# Mutating a nanobody against a bacterial protein tyrosine phosphatase

Target, a bacterial protein tyrosine phosphatase: MCRSPFAAGLLRPWLSGRGVRVDSAGFLGPGRRSPPEAVAAAARYDIDLSAHRSELLTAHGARAADLIVVMDAAQRRQVCDRFGRSERDVLVLGDVDPEPGEGRTIRDPVSQPLAVFEEAYARIERCARELERAIG

Starting nanobody, numbered sequentially along the chain: EVQLVESGGGLVQTGGSLRLSCTASGSLSRFYEAGWYRQVPGTQYELVAGILSSGYTDYEDSVKGRFTISRDNAKNTLYLQMNSLKPEDTGMYYCAGLDRYTSTPSWGQGTQVTVSS

All structures and binding effects described here are computed and, however plausible, have not been measured.

## Step 1: Tyr32→Ser

The CDR1 mutation Tyr32→Ser is predicted to bind better than the starting nanobody. The tyrosine packs against target Val110, whereas the much smaller serine only grazes it. Lost packing does not explain an improvement, though removing the bulky ring may let neighboring residues settle more comfortably. This variant becomes the parent sequence.

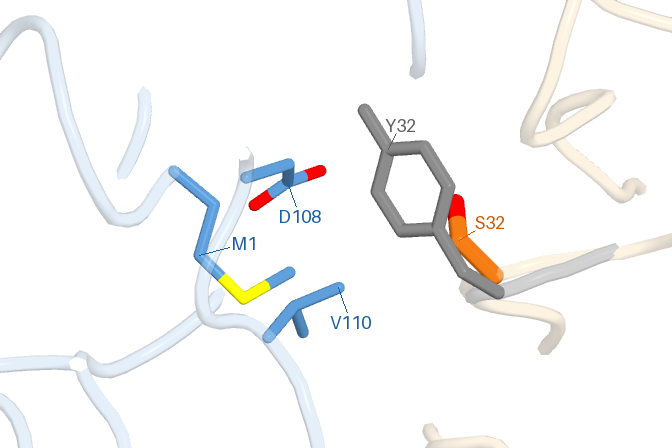
Tyr32→Ser beside target Met1, Asp108 and Val110, with the old side chain in gray, the new one in orange and target residues in blue. These views use one predicted model apiece and draw its polar contacts as dashes; the text counts only contacts that most of the models share.

## Step 2: Glu33→Leu + Gly35→Ser + Tyr56→His + Tyr59→Asn

Together, these mutations are computed to be highly unfavorable. In CDR1, Glu33 forms a salt bridge with target Arg32 and packs against target Met1, Leu28 and Arg32. Leucine stays against the last two but has no charge to pair with the arginine. Ser35, like the glycine before it, makes only marginal contact.

In CDR2, His56 keeps target Pro36 but lets go of Pro35, while Asn59 preserves the backbone hydrogen bond to target Arg33. Binder Tyr37 gains contact with target Pro30, but the hydrogen bonds from binder Ala34 to target Arg32 and from binder Asp58 to target Arg33 disappear. A weakened hold on these arginines is a likely cause, although no single mutation can be blamed. The parent sequence stands.

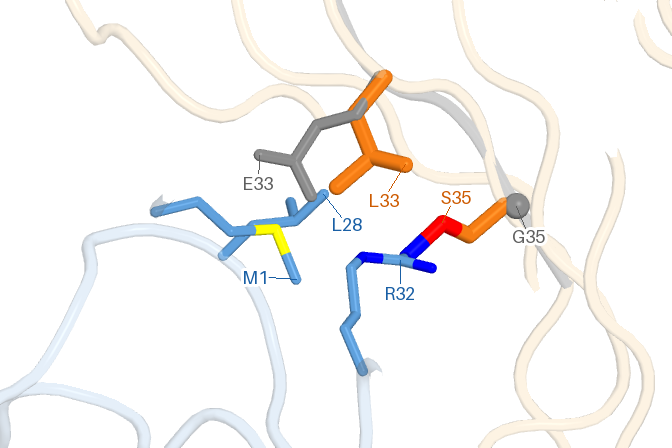
Glu33→Leu and Gly35→Ser with target Met1, Leu28 and Arg32.

## Step 3: Ser103→Tyr

With Ser103→Tyr in CDR3, the nanobody is predicted to bind about as well as the parent sequence. Serine packs only against target Phe27. Tyrosine reaches further, packing also against target Asp72, Ala74 and Gln75 and hydrogen-bonding to Arg3 and Asp72, while its backbone bonds to target Gln78. However, binder Thr102 and Thr104 lose their own hydrogen bonds to Gln78, so gains and losses may cancel. The mutation is not adopted here.

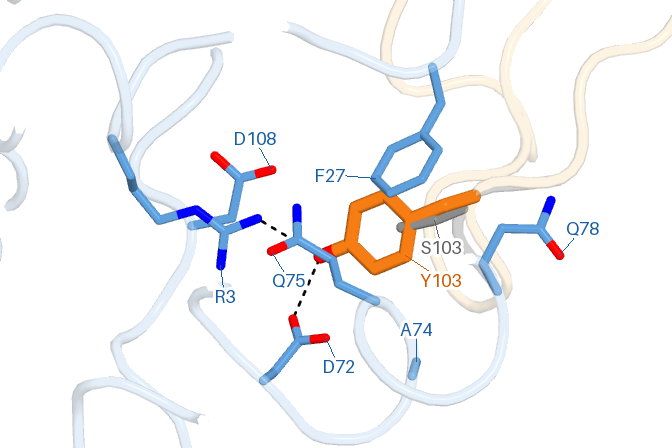
Ser103→Tyr among target Arg3, Phe27, Asp72, Ala74, Gln75, Gln78 and Asp108.

## Step 4: Ala34→Met

Ala34→Met is computed to be essentially neutral. This CDR1 residue hydrogen-bonds to target Arg32 through its backbone, which methionine does equally well. The longer side chain adds no target contact, and the parent sequence keeps alanine.

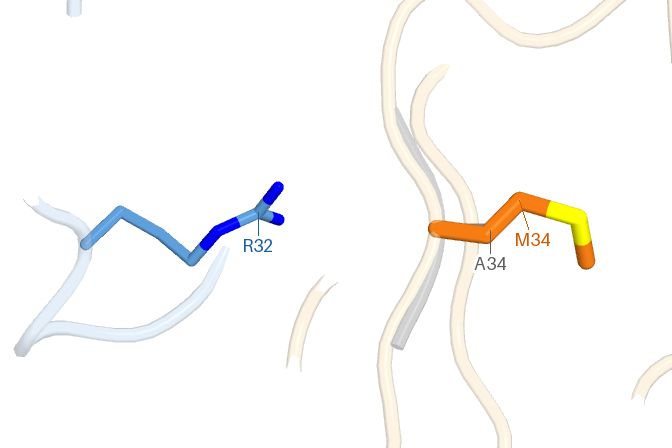
Ala34→Met next to target Arg32.

## Step 5: Gly50→Trp + Tyr56→Met + Leu98→Tyr + Ser103→Met

This variant is expected to be a weaker binder than the parent sequence. In CDR2, Trp50 packs against target Leu28 and Arg32 where glycine made little contact, and Met56 still covers target Pro35 and Pro36. In CDR3, Tyr98 only brushes the target Leu28 that leucine packed against, and Met103 trades target Phe27 for Asp72 and Ala74.

Binder Ser32 and Tyr37 gain hydrogen bonds, but binder Ala34 loses its bond to target Arg32, and packing on target Met1 is lost. Binder Glu33 also ends up near the like-charged target Asp108. The added bulk may push the nanobody into a poorer fit, and the set is discarded.

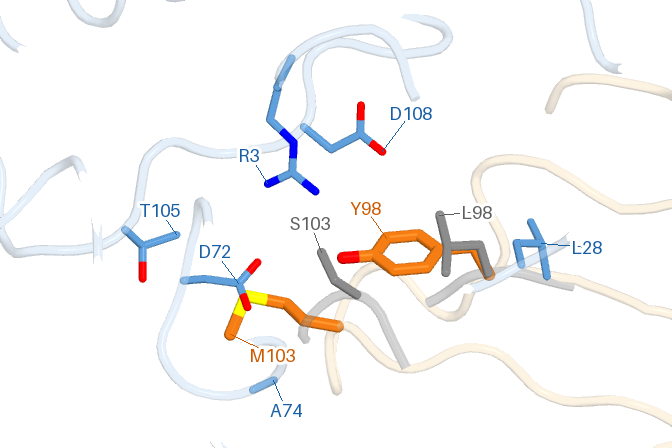
Ser103→Met and Leu98→Tyr, with the old binder laid onto the new pose, near target Arg3, Leu28, Asp72, Ala74, Thr105 and Asp108.

## Step 6: Thr104→Val

Thr104→Val leaves predicted binding roughly unchanged. Valine resembles threonine in shape but lacks the hydroxyl, so this CDR3 position no longer hydrogen-bonds to target Gln78. The backbone bond from binder Thr102 to Gln78 goes too. These bonds apparently contribute little, perhaps because water competes for them. The parent sequence is retained.

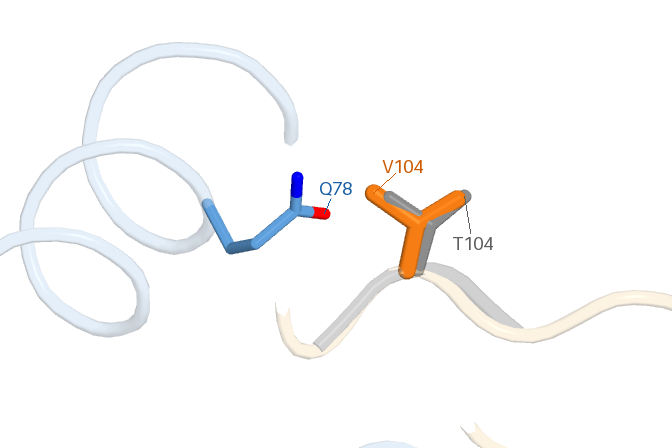
Thr104→Val beside target Gln78.

## Step 7: Leu28→Ile

The CDR1 variant Leu28→Ile is expected to be neither a stronger nor a weaker binder. Neither side chain makes lasting contact with the target, which fits the lack of effect. Leucine stays.

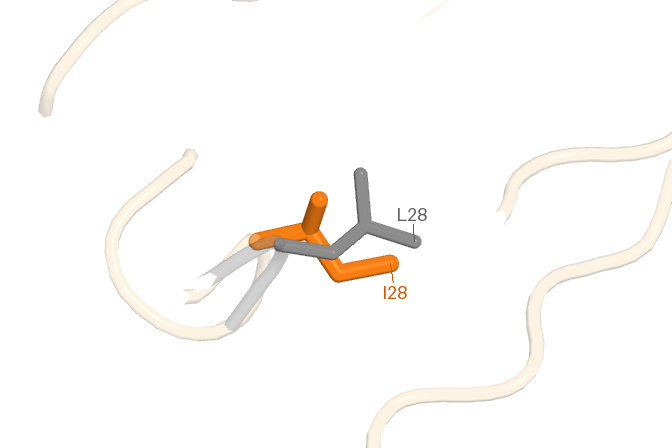
Binder Leu28→Ile, with no target residue close enough to be drawn.

## Step 8: Ser54→Arg

With Ser54→Arg in CDR2, the nanobody is predicted to bind worse. Serine packs against target Ser111 and hydrogen-bonds to it through the backbone. Arginine extends the packing to target Gln112 but loses that bond. A long, charged side chain probably fits this close approach less well than a small one, and the parent sequence keeps serine.

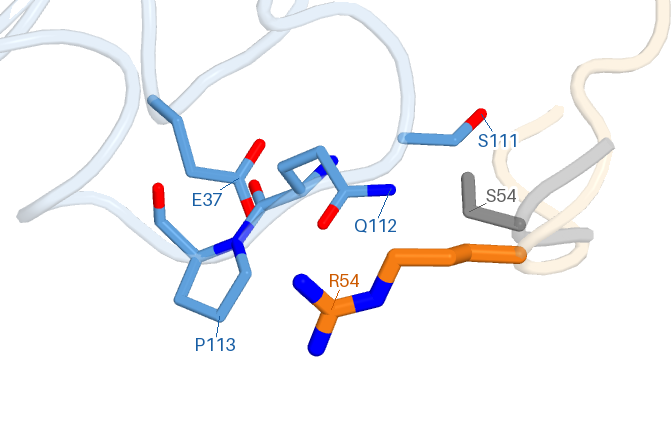
Ser54→Arg near target Glu37, Ser111, Gln112 and Pro113.

## Step 9: Ala34→Pro + Ile51→Met + Gly97→Ala + Leu98→Thr

A much weaker binder is expected from this combination. Pro34 in CDR1 keeps the backbone bond to target Arg32, while Met51 in CDR2 and Ala97 in CDR3 remain as peripheral as the residues they replace. The shorter, more polar Thr98 gives up most of leucine's packing on target Leu28.

Binder Glu33 exchanges its salt bridge with target Arg32 for a backbone hydrogen bond and leaves target Leu28. Binder Tyr37 picks up packing on that leucine but loses its hydrogen bond to target Gly29. Proline may distort the strand beside Glu33, though its effect cannot be separated from the others. None of these mutations is kept.

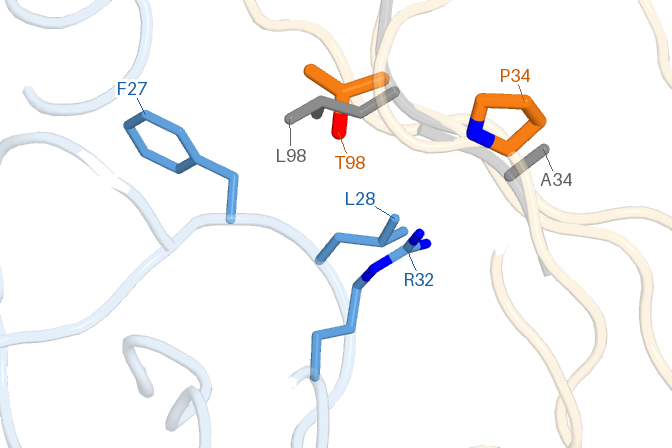
Leu98→Thr and Ala34→Pro with target Phe27, Leu28 and Arg32.

## Step 10: Ser53→Gly + Tyr56→Phe + Ser103→Tyr + Thr104→Val

This set is computed to be favorable relative to the parent sequence. In CDR2, Gly53 gives up serine's side-chain hydrogen bond to target Ser111 but keeps the backbone bond. Phe56 packs against target Ser34 as well as Pro35 and Pro36, whose nonpolar rings suit an aromatic face.

In CDR3, Tyr103 again hydrogen-bonds to target Arg3, Asp72 and Gln78, and its packing spans Phe27, Asp72, Ala74, Gln75 and Gln78. Val104 and Thr102 no longer bond to Gln78, and binder Pro105 leaves target Arg82.

Both CDR3 mutations are neutral singly, so the gain may come from CDR2 or from cooperation within the set. For instance, Tyr103 already displaces the bond made by Thr104, so valine may cost nothing further. All four mutations enter the parent sequence.

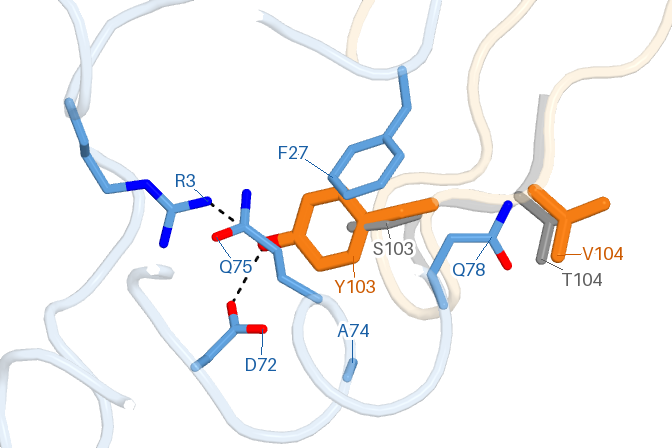
Ser103→Tyr and Thr104→Val with target Arg3, Phe27, Asp72, Ala74, Gln75 and Gln78.

## Step 11: Glu33→Asp + Ile51→Glu + Tyr59→Phe + Tyr103→Phe

The resulting nanobody is predicted to bind far worse than the new parent sequence. Asp33 keeps the salt bridge to target Arg32, Glu51 hardly reaches that arginine, and Phe59 makes a backbone bond to target Arg33. Lacking a hydroxyl, Phe103 loses the hydrogen bonds to target Arg3 and Asp72 and packs less widely. Binder Ala34 also loses its bond to target Arg32, although binder Asp58 gains a salt bridge there.

The missing hydroxyl may matter. So may the charge at position 51, where a hydrophobic residue usually faces the nanobody's core. The set is rejected.

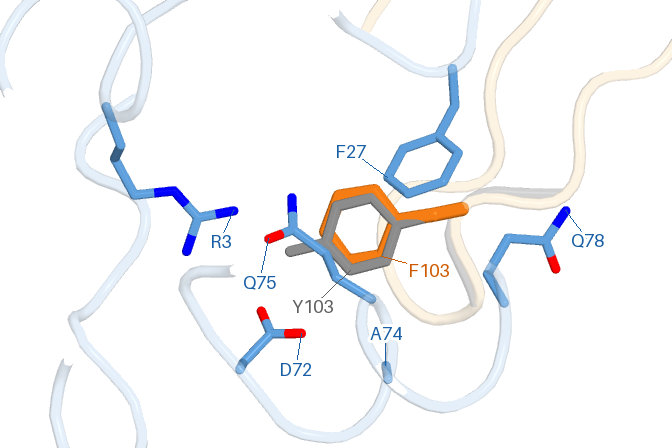
Tyr103→Phe among target Arg3, Phe27, Asp72, Ala74, Gln75 and Gln78.

## Step 12: Phe56→Trp

Phe56→Trp is computed to be neither favorable nor unfavorable. The larger CDR2 ring keeps the packing on target Ser34, Pro35 and Pro36 and extends it to Arg33. Phenylalanine seems to cover the useful surface already, and it remains in the parent sequence.

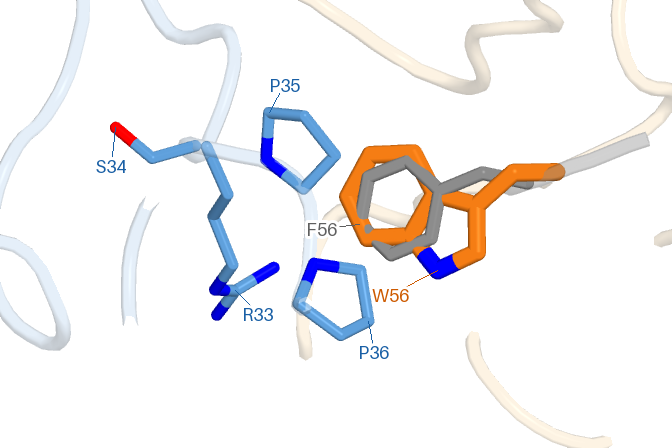
Phe56→Trp against target Arg33, Ser34, Pro35 and Pro36.

## Step 13: Glu33→Trp + Asp58→Glu + Ala96→Trp + Tyr103→Phe

These mutations are computed to be strongly unfavorable. The variant cannot be placed reliably on the target, so only the old contacts offer clues. Trp33 removes the charge that pairs with target Arg32, and Glu58 lengthens a side chain fitted to target Arg33. Trp96 adds bulk at the base of CDR3 near target Leu28, and Phe103 again lacks the hydroxyl. Any of these could contribute, and the parent sequence is unchanged.

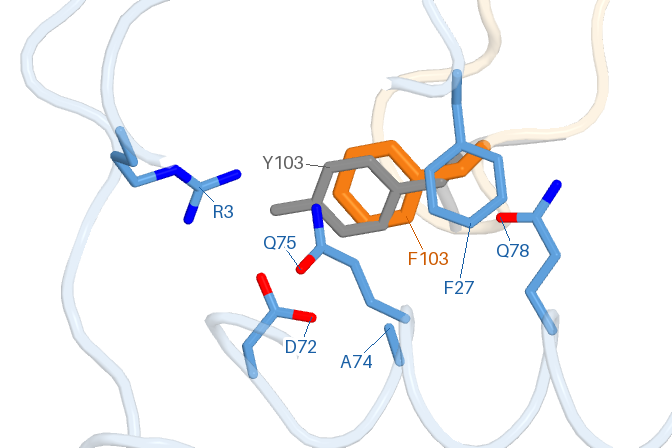
Tyr103→Phe shown with target Arg3, Phe27, Asp72, Ala74, Gln75 and Gln78.

## Step 14: Gly53→Ser + Ser54→Arg + Phe56→Tyr + Asp58→Ser

With these CDR2 mutations, the nanobody is expected to be a far weaker binder. Ser53 bonds to target Ser111 through its side chain in place of its backbone, Arg54 this time keeps its backbone bond to Ser111, and Tyr56 loses target Ser34. The clearest loss is at position 58. Aspartate packs against target Arg33, bonds to its backbone and pairs with its charge, whereas serine makes no lasting contact.

That loss is a plausible cause, but Arg54 is unfavorable alone in step 8, and the set also reverses two mutations from step 10. It is not carried forward.

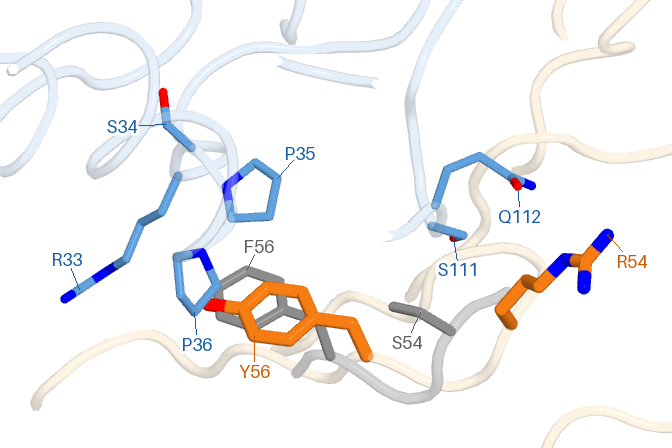
Phe56→Tyr and Ser54→Arg with target Arg33, Ser34, Pro35, Pro36, Ser111 and Gln112.

## Step 15: Gly50→Glu + Gly53→Tyr + Ser54→His + Phe56→Leu

This CDR2 variant is predicted to bind much worse than the parent sequence. Its position on the target is too uncertain for new contacts to be assigned. Tyr53 and His54 may crowd the approach to target Ser111, Leu56 removes the aromatic ring from the target's prolines, and Glu50 introduces charge and bulk where glycine had no side chain. The parent sequence is kept.

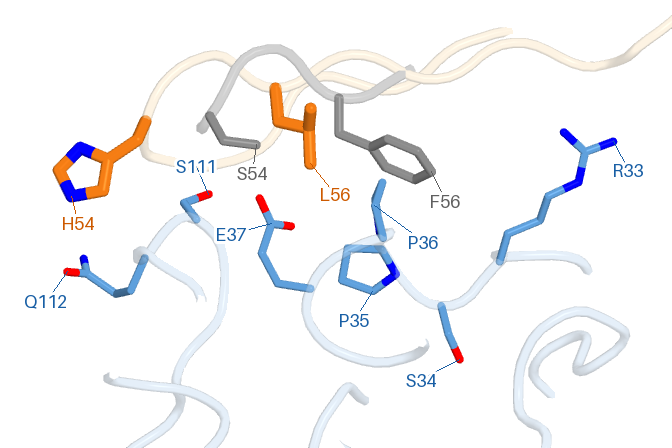
Phe56→Leu and Ser54→His with target Arg33, Ser34, Pro35, Pro36, Glu37, Ser111 and Gln112.

## The resulting design

The best design is that of step 10, carrying Tyr32→Ser + Ser53→Gly + Tyr56→Phe + Ser103→Tyr + Thr104→Val. It is predicted to bind far better than the starting nanobody, and its modelled interface is moderately confident.

Final nanobody: EVQLVESGGGLVQTGGSLRLSCTASGSLSRFSEAGWYRQVPGTQYELVAGILGSGFTDYEDSVKGRFTISRDNAKNTLYLQMNSLKPEDTGMYYCAGLDRYTYVPSWGQGTQVTVSS

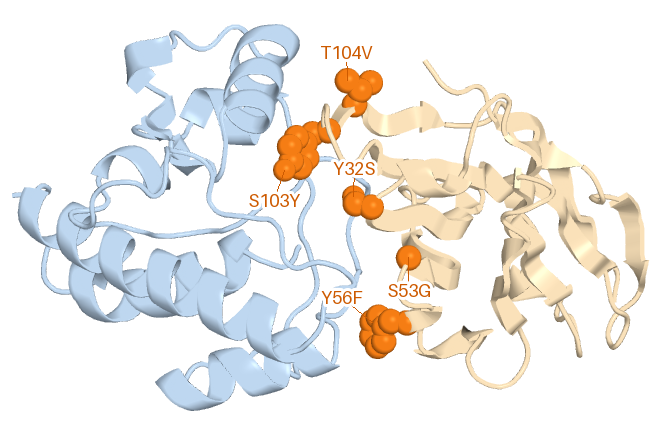
The final complex, with the target in pale blue, the binder in pale orange and the side chains that differ from the start as orange spheres.

## What this target wants from a binder

The predictions favor a firm hold on the target loop from Phe27 to Ser34. Its arginines take acidic partners, with binder Glu33 at Arg32 and binder Asp58 and Asp61 at Arg33. The backbone of binder Ala34 and the side chain of framework Tyr37 add hydrogen bonds. Hydrophobic binder residues supply the packing: Leu98 and Trp107 on target Leu28, Leu47 on target Gly31 and Arg32, and Leu52 on target Met1, Pro35 and Val110.

Around this center, the models favor serine over tyrosine at binder position 32, small residues at 53 and 54 beside target Ser111, and phenylalanine or tryptophan at 56 against the target's prolines. Tyrosine at 103 suits the partly polar site around target Arg3, Phe27 and Asp72, although it brings no predicted gain alone.

The predictions argue against arginine at binder position 54. Less certainly, since the evidence comes from combined mutations, they discourage replacing binder Glu33, Asp58 or Leu98, enlarging Gly50, or removing the hydroxyl of Tyr103. Additional contacts do not by themselves improve predicted binding, and the favored design adds them while preserving its hold on the target's arginines.